Substitutions in a nanobody against YoeB

The target is the endoribonuclease YoeB from Actinomycetes, an RNA-cleaving toxin. The binder is a 124-residue nanobody.

Target sequence: MSLRIVFTPHAWQEYDTWLRHDTKMARRISKLIIDVQRDPHGTGLGKPELLKGPLAGWSSRRINDEHRLIYRVRGDNLEIAACHGHYEDK

Starting nanobody: QVQLQESGGGLVQAGGSLRLSCTVSGRPLSHYDLGWFRQAAGKGREFVAAMNGLSGYTYHTDSVKGRFTISKDSAKNTMYLQMNSLKPEDTAVYYCAHLLVFLGSESPEYYSNWGQGTQVTVSS

Predicted complex (target, then binder):
Amino acid sequence: MSLRIVFTPHAWQEYDTWLRHDTKMARRISKLIIDVQRDPHGTGLGKPELLKGPLAGWSSRRINDEHRLIYRVRGDNLEIAACHGHYEDK
Amino acid sequence: QVQLQESGGGLVQAGGSLRLSCTVSGRPLSHYDLGWFRQAAGKGREFVAAMNGLSGYTYHTDSVKGRFTISKDSAKNTMYLQMNSLKPEDTAVYYCAHLLVFLGSESPEYYSNWGQGTQVTVSS
Repeated sequence: MSLRIVFTPHAWQEYDTWLRHDTKMARRISKLIIDVQRDPHGTGLGKPELLKGPLAGWSSRRINDEHRLIYRVRGDNLEIAACHGHYEDK
Repeated sequence: QVQLQESGGGLVQAGGSLRLSCTVSGRPLSHYDLGWFRQAAGKGREFVAAMNGLSGYTYHTDSVKGRFTISKDSAKNTMYLQMNSLKPEDTAVYYCAHLLVFLGSESPEYYSNWGQGTQVTVSS
């Protein structure tokens, strides 16, 4: 079995909101999560990036210009922390 | 780049109410997670509450839970902080800011693009 996909409550509410209001976005997020699950440390979809500063230990992938998937691998879990919004480096 | 501006502060008697506004410029409110902090004279910034702009999900510090409510008006691109049952210890400058990830919603280091602040003074 691949990594277990684990949403934080916050990330689940974001995903559920996408399902209700923008199914194309929800499908894109789902494809991205499955791609991460398949190769979490690889160079797959969404331009993977290791985060720094207060978000150190987390990774991001691009959903679109405005939104990022924030995730990490802990043990057998792929933890999803966000699928809405994005940080600015400065 | 997101810009935030607070308004609605003022002087109020203990037990009274105020509603603060945080107006977002540039992009729709739904693109951001936003939070409220406050800073009493001589103290550091203290977390008050945060909201996911897409879902409307909210989180409050224990000391204001039940008294303060976050809400939004997407047409006005504005987040609100409704403060009820105000106490003198609620006296502070109140700031809104852009939250990077909801995981660290209580720590100021997870926030950026701080507004100028609005003074709330609660008299006895």

The site comprises target P9, H10, Q13, E14, T17 and W18 in helices, I70 and A81 in strands, and P54, L55, W58, H84 and Y87 in loops. Numbering runs sequentially along each chain, not by an antibody scheme. All structures and outcomes here are computed, and none has been confirmed by experiment.

Each step makes a substitution in the current lead, the best nanobody so far. At first this is the starting design, which the model cannot place reliably on the target.

Problem. N52→E puts an acid in CDR2, where the asparagine has no dependable contacts. Is predicted binding better or worse than the current lead's?

Solution. Neither; it looks about equal. The placement remains uncertain, and N52 stays.

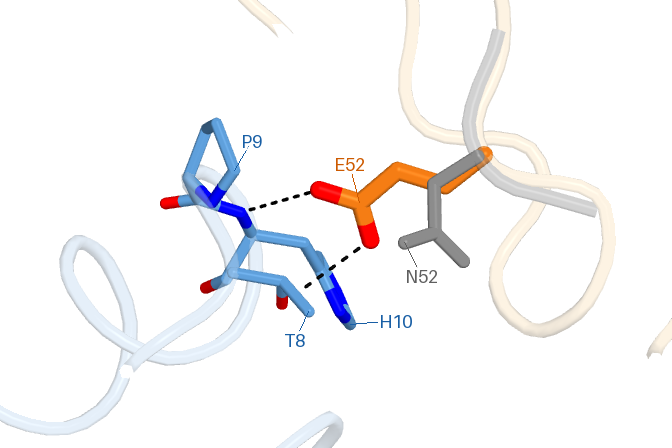
N52→E near target T8, P9 and H10, with the old binder overlaid on the new pose, the old side chain gray, the new one orange and target residues blue. The close-ups each come from a single predicted structure, whose polar contacts are dashed; the text follows the consensus of the predictions, so the two can differ.

Problem. L103→T makes a CDR3 residue with no established partner smaller and more polar. Does this raise, lower or preserve predicted binding?

Solution. It lowers it. Losing hydrophobic surface may matter, but no reliable pose emerges to show how.

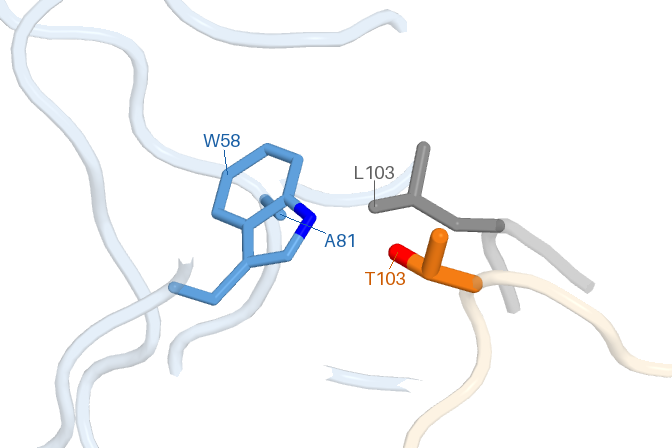
L103→T with target W58 and A81.

Problem. Y110→V replaces a CDR3 ring, also without known contacts, with a short branched side chain. Is this a predicted gain, a loss or neutral?

Solution. A loss. The binder's position is still unsettled, so contacts offer no explanation.

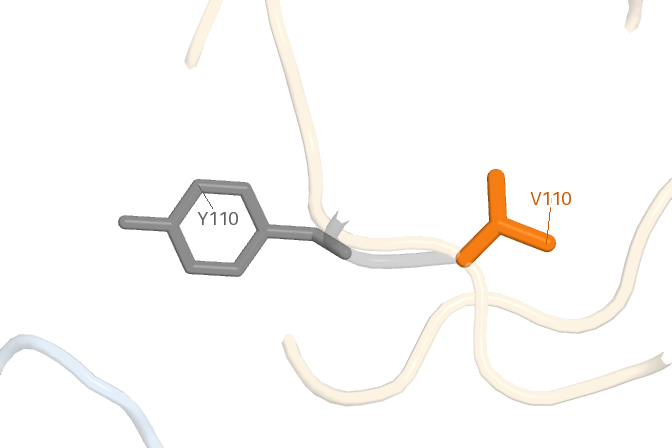
Y110→V, with the old binder overlaid on the new pose and no target residue close enough to draw.

Problem. F102→Q trades a CDR3 phenyl ring, whose partners are undetermined, for an amide. How well is the variant expected to bind?

Solution. Probably less well than before. The ring may offer packing that glutamine cannot, though neither model is firm enough to tell.

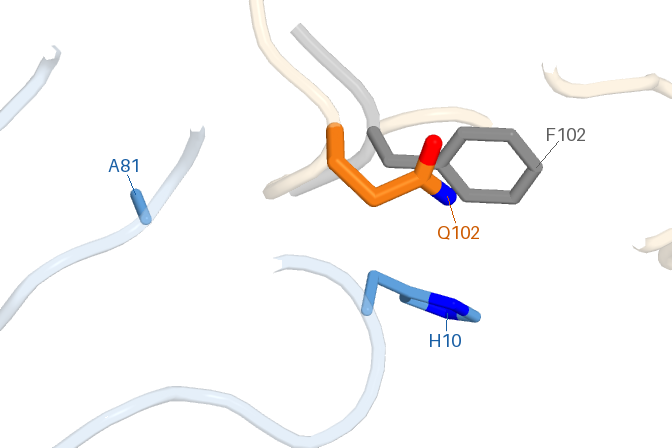
F102→Q with target H10 and A81.

Problem. L54→N swaps a CDR2 leucine with no defined contacts for a polar residue of similar size. Is modelled binding better or worse?

Solution. Worse, and again without a trustworthy pose. The position may prefer a nonpolar side chain.

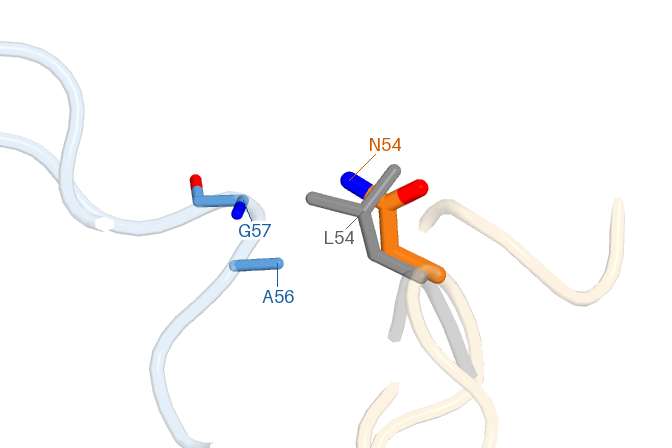
L54→N near target A56 and G57, with the old binder overlaid on the new pose.

Problem. Y110→W enlarges the CDR3 ring, which has no assigned partner. Does predicted binding rise, fall or hold?

Solution. It falls, and the placement stays doubtful. Tyrosine outperforms both a smaller and a larger replacement, for reasons the models leave open.

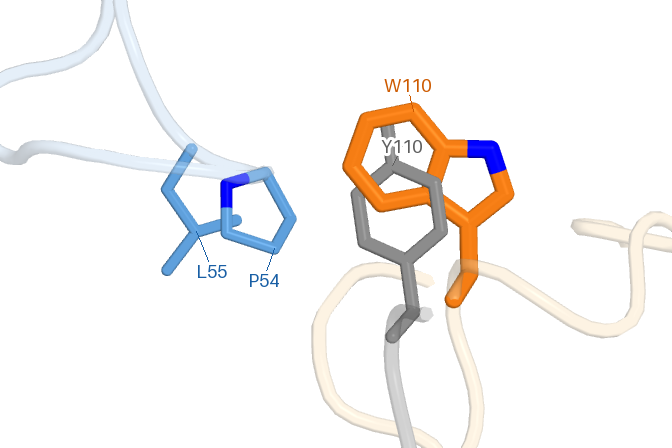
Y110→W with target P54 and L55.

Problem. L54→A trims the unplaced CDR2 leucine to a methyl group. Does the prediction show a gain, a loss or no change?

Solution. A loss, with no dependable contacts. Alanine is nonpolar too, so side-chain size probably counts here.

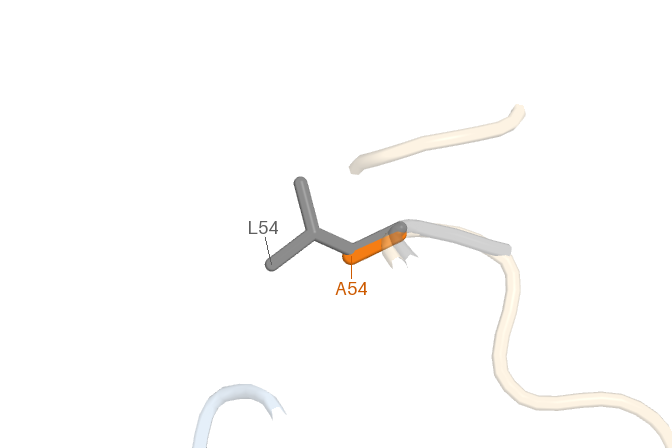
L54→A, with the old binder overlaid on the new pose and no target residue within drawing range.

Problem. L54→W gives that same leucine's place to a broad aromatic ring. How well is this binder expected to bind?

Solution. Probably far better than before. The model now settles on a pose, with binder W54 against target E14, T17, W18 and H84. The indole likely spans a patch that leucine, asparagine and alanine are too small to cover. The W54 variant becomes the current lead.

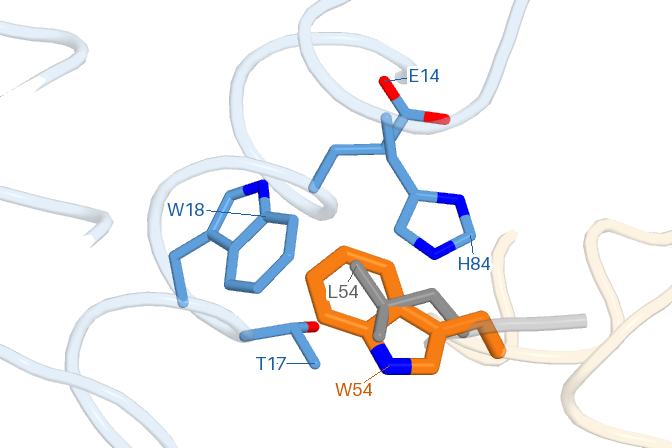
L54→W with target E14, T17, W18 and H84.

Problem. G56→Y adds a large side chain to a CDR2 glycine that only grazes target Q13. Is predicted binding better or worse than the current lead's?

Solution. Worse. Binder Y56 does rest on target Q13 and hydrogen-bonds to target D16, but binder D33 now lies near target E14. Repulsion between these acids, or the loss of glycine's backbone freedom, may outweigh the new contacts. G56 stays.

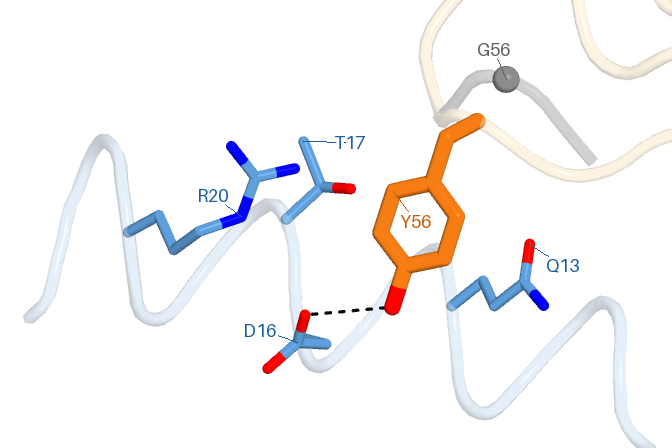
G56→Y with target Q13, D16, T17 and R20.

Problem. W54→S puts a small hydroxyl side chain in place of the CDR2 ring lying against target E14, T17, W18 and H84. Does this raise, lower or preserve predicted binding?

Solution. It lowers it sharply, and the pose becomes unreliable. Together with the other substitutions here, this suggests that the broad ring anchors the binder.

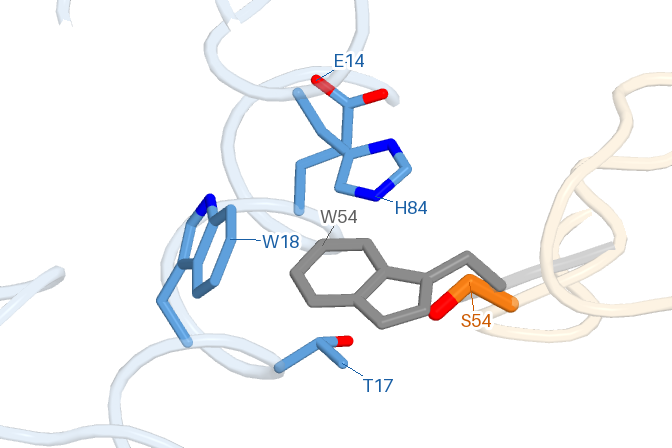
W54→S, with the variant overlaid on the earlier pose beside target E14, T17, W18 and H84.

Problem. Y57→S keeps a hydroxyl but removes a CDR2 ring that rests on target P9, H10 and Q13. Is this a predicted gain, a loss or neutral?

Solution. A large loss, and the model can no longer place the binder with confidence. Serine presumably cannot reach across this stretch of helix.

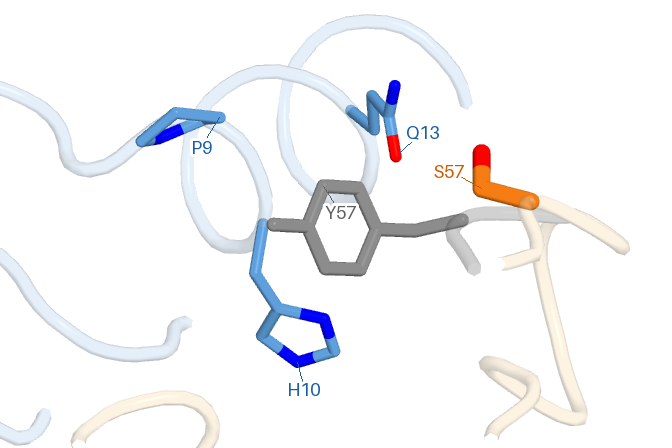
Y57→S with target P9, H10 and Q13.

Problem. Y57→L offers the same target residues, P9, H10 and Q13, an aliphatic side chain instead of tyrosine. How well is the variant expected to bind?

Solution. Probably far less well than before, with no settled pose. Neither a hydroxyl nor hydrophobic bulk suffices alone, which points to the flat ring, a natural partner for proline and histidine.

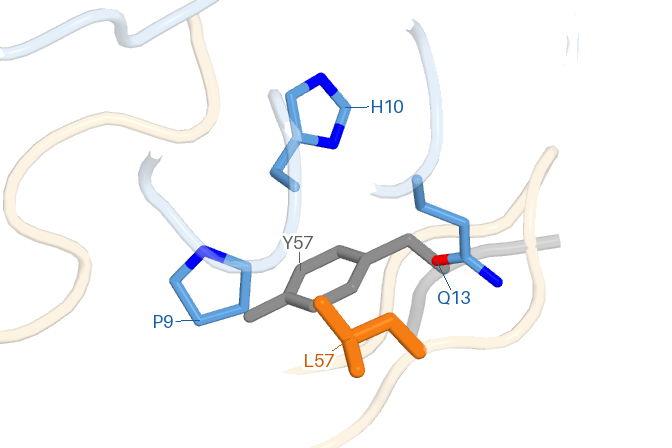
Y57→L with target P9, H10 and Q13.

Problem. F102→L replaces a CDR3 ring that, in the current lead, sits against target H10. Is modelled binding better or worse?

Solution. Far worse, and the placement turns uncertain. Leucine keeps the hydrophobic character, so the ring's shape or reach against the histidine is probably what matters.

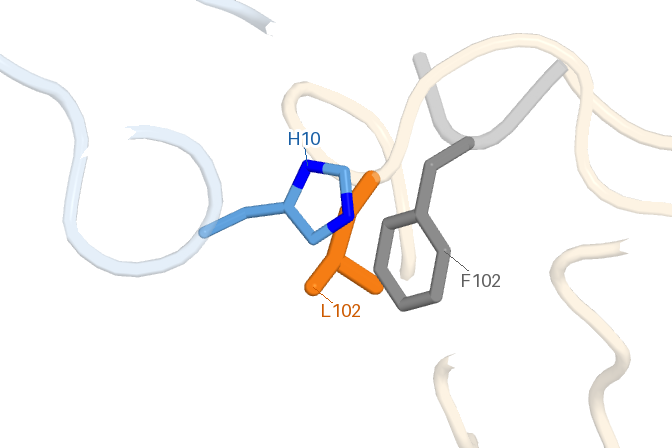
F102→L with target H10.

Problem. V101→T exchanges a methyl for a hydroxyl on a CDR3 residue touching target L55 and Y87. Does predicted binding rise, fall or hold?

Solution. It rises greatly. Binder T101 still meets target L55 but no longer Y87, so the contacts do not explain the gain. Threonine keeps valine's branched shape, and its hydroxyl might better suit a partly exposed spot or steady the loop. The current lead now carries W54 and T101.

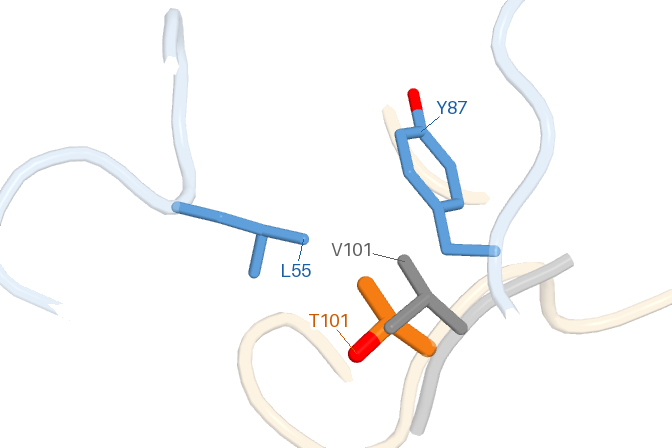
V101→T with target L55 and Y87.

Problem. L100→P alters a CDR3 leucine that leans on target Y87. Does the prediction show a gain, a loss or no change?

Solution. A large loss. Binder P100 only brushes target Y87. Proline has less reach and restricts the backbone, so it may also distort the rest of CDR3.

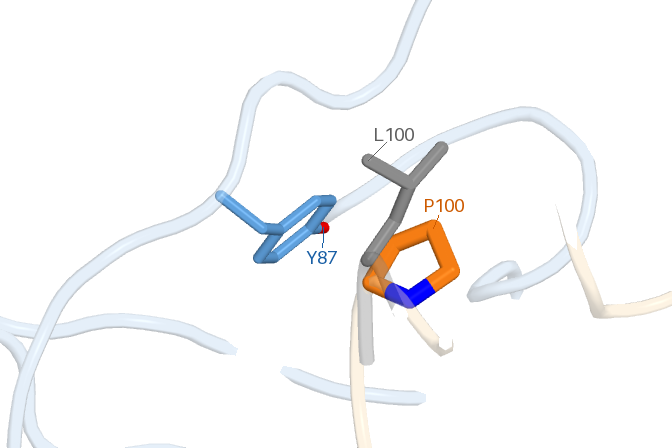
L100→P with target Y87.

Problem. F102→V puts a short branched side chain where the CDR3 ring meets target H10. How well is this binder expected to bind?

Solution. Probably far less well than before, and no firm pose survives. Glutamine, leucine and valine all fall short of phenylalanine, consistent with a need for an aromatic ring.

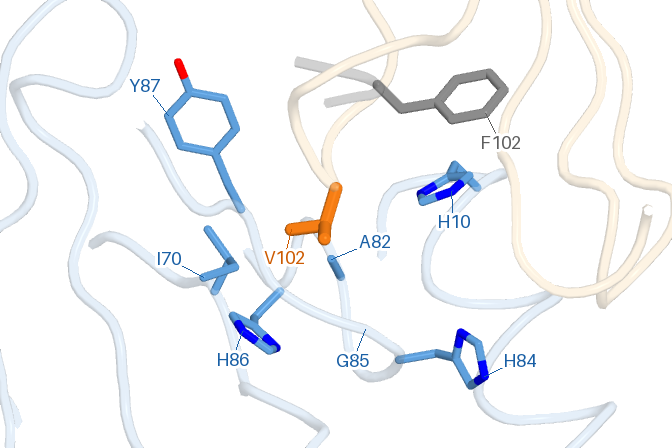
F102→V, with the variant overlaid on the earlier pose near target H10, I70, H84 and Y87.

Problem. N52→K lengthens and charges a CDR2 residue that, in the current lead, lies against target H10 and hydrogen-bonds to both H10 and E14. Is predicted binding better or worse?

Solution. Far worse. Binder K52 touches target H10, E14 and H84 and forms a salt bridge with E14, but the asparagine's hydrogen bonds are gone. Target Y87 also loses binder L100 and meets T101 instead. A compact amide probably fits here in a way that lysine does not, even with a favorable charge. The neutral result for glutamate came from a design with no reliable pose, so it says little about this fit.

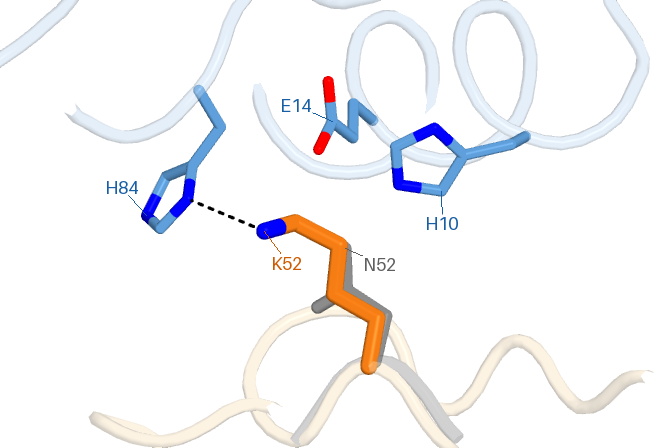
N52→K with target H10, E14 and H84.

The best design overall carries L54→W and V101→T. It is predicted to bind far better than the start, with moderate confidence in the modelled interface.

Final nanobody: QVQLQESGGGLVQAGGSLRLSCTVSGRPLSHYDLGWFRQAAGKGREFVAAMNGWSGYTYHTDSVKGRFTISKDSAKNTMYLQMNSLKPEDTAVYYCAHLLTFLGSESPEYYSNWGQGTQVTVSS

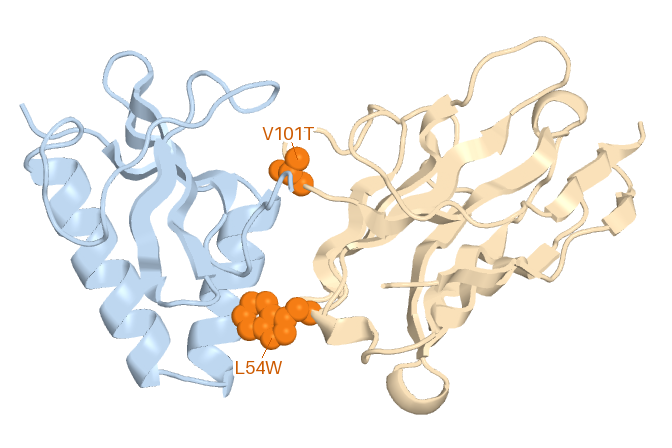
The final complex, with the target pale blue, the binder pale orange and the side chains that differ from the start as orange spheres.

Against this target, the predictions favor aromatic rings along the helix: binder W54 over target E14, T17, W18 and H84, binder Y57 over target P9, H10 and Q13, and binder F102 against target H10. Among these rings they favor small residues, with binder N52 hydrogen-bonding to target H10 and E14, and glycine at 56. Binder S55, never varied, touches target Q13 and E14 and makes a backbone hydrogen bond to Q13.

Elsewhere in CDR3, the predictions favor leucine at 100 against target Y87 and threonine at 101 against target L55. Binder L103 rests on target L55, W58 and A81, and binder Y110 on target P54. Both seem worth keeping, although their alternatives were tried only before a pose was established.

The predictions disfavor smaller, nonaromatic side chains at 54, 57 and 102, proline at 100, tyrosine at 56 and lysine at 52. In these models, an added hydrogen bond or salt bridge is no guarantee of a better fit.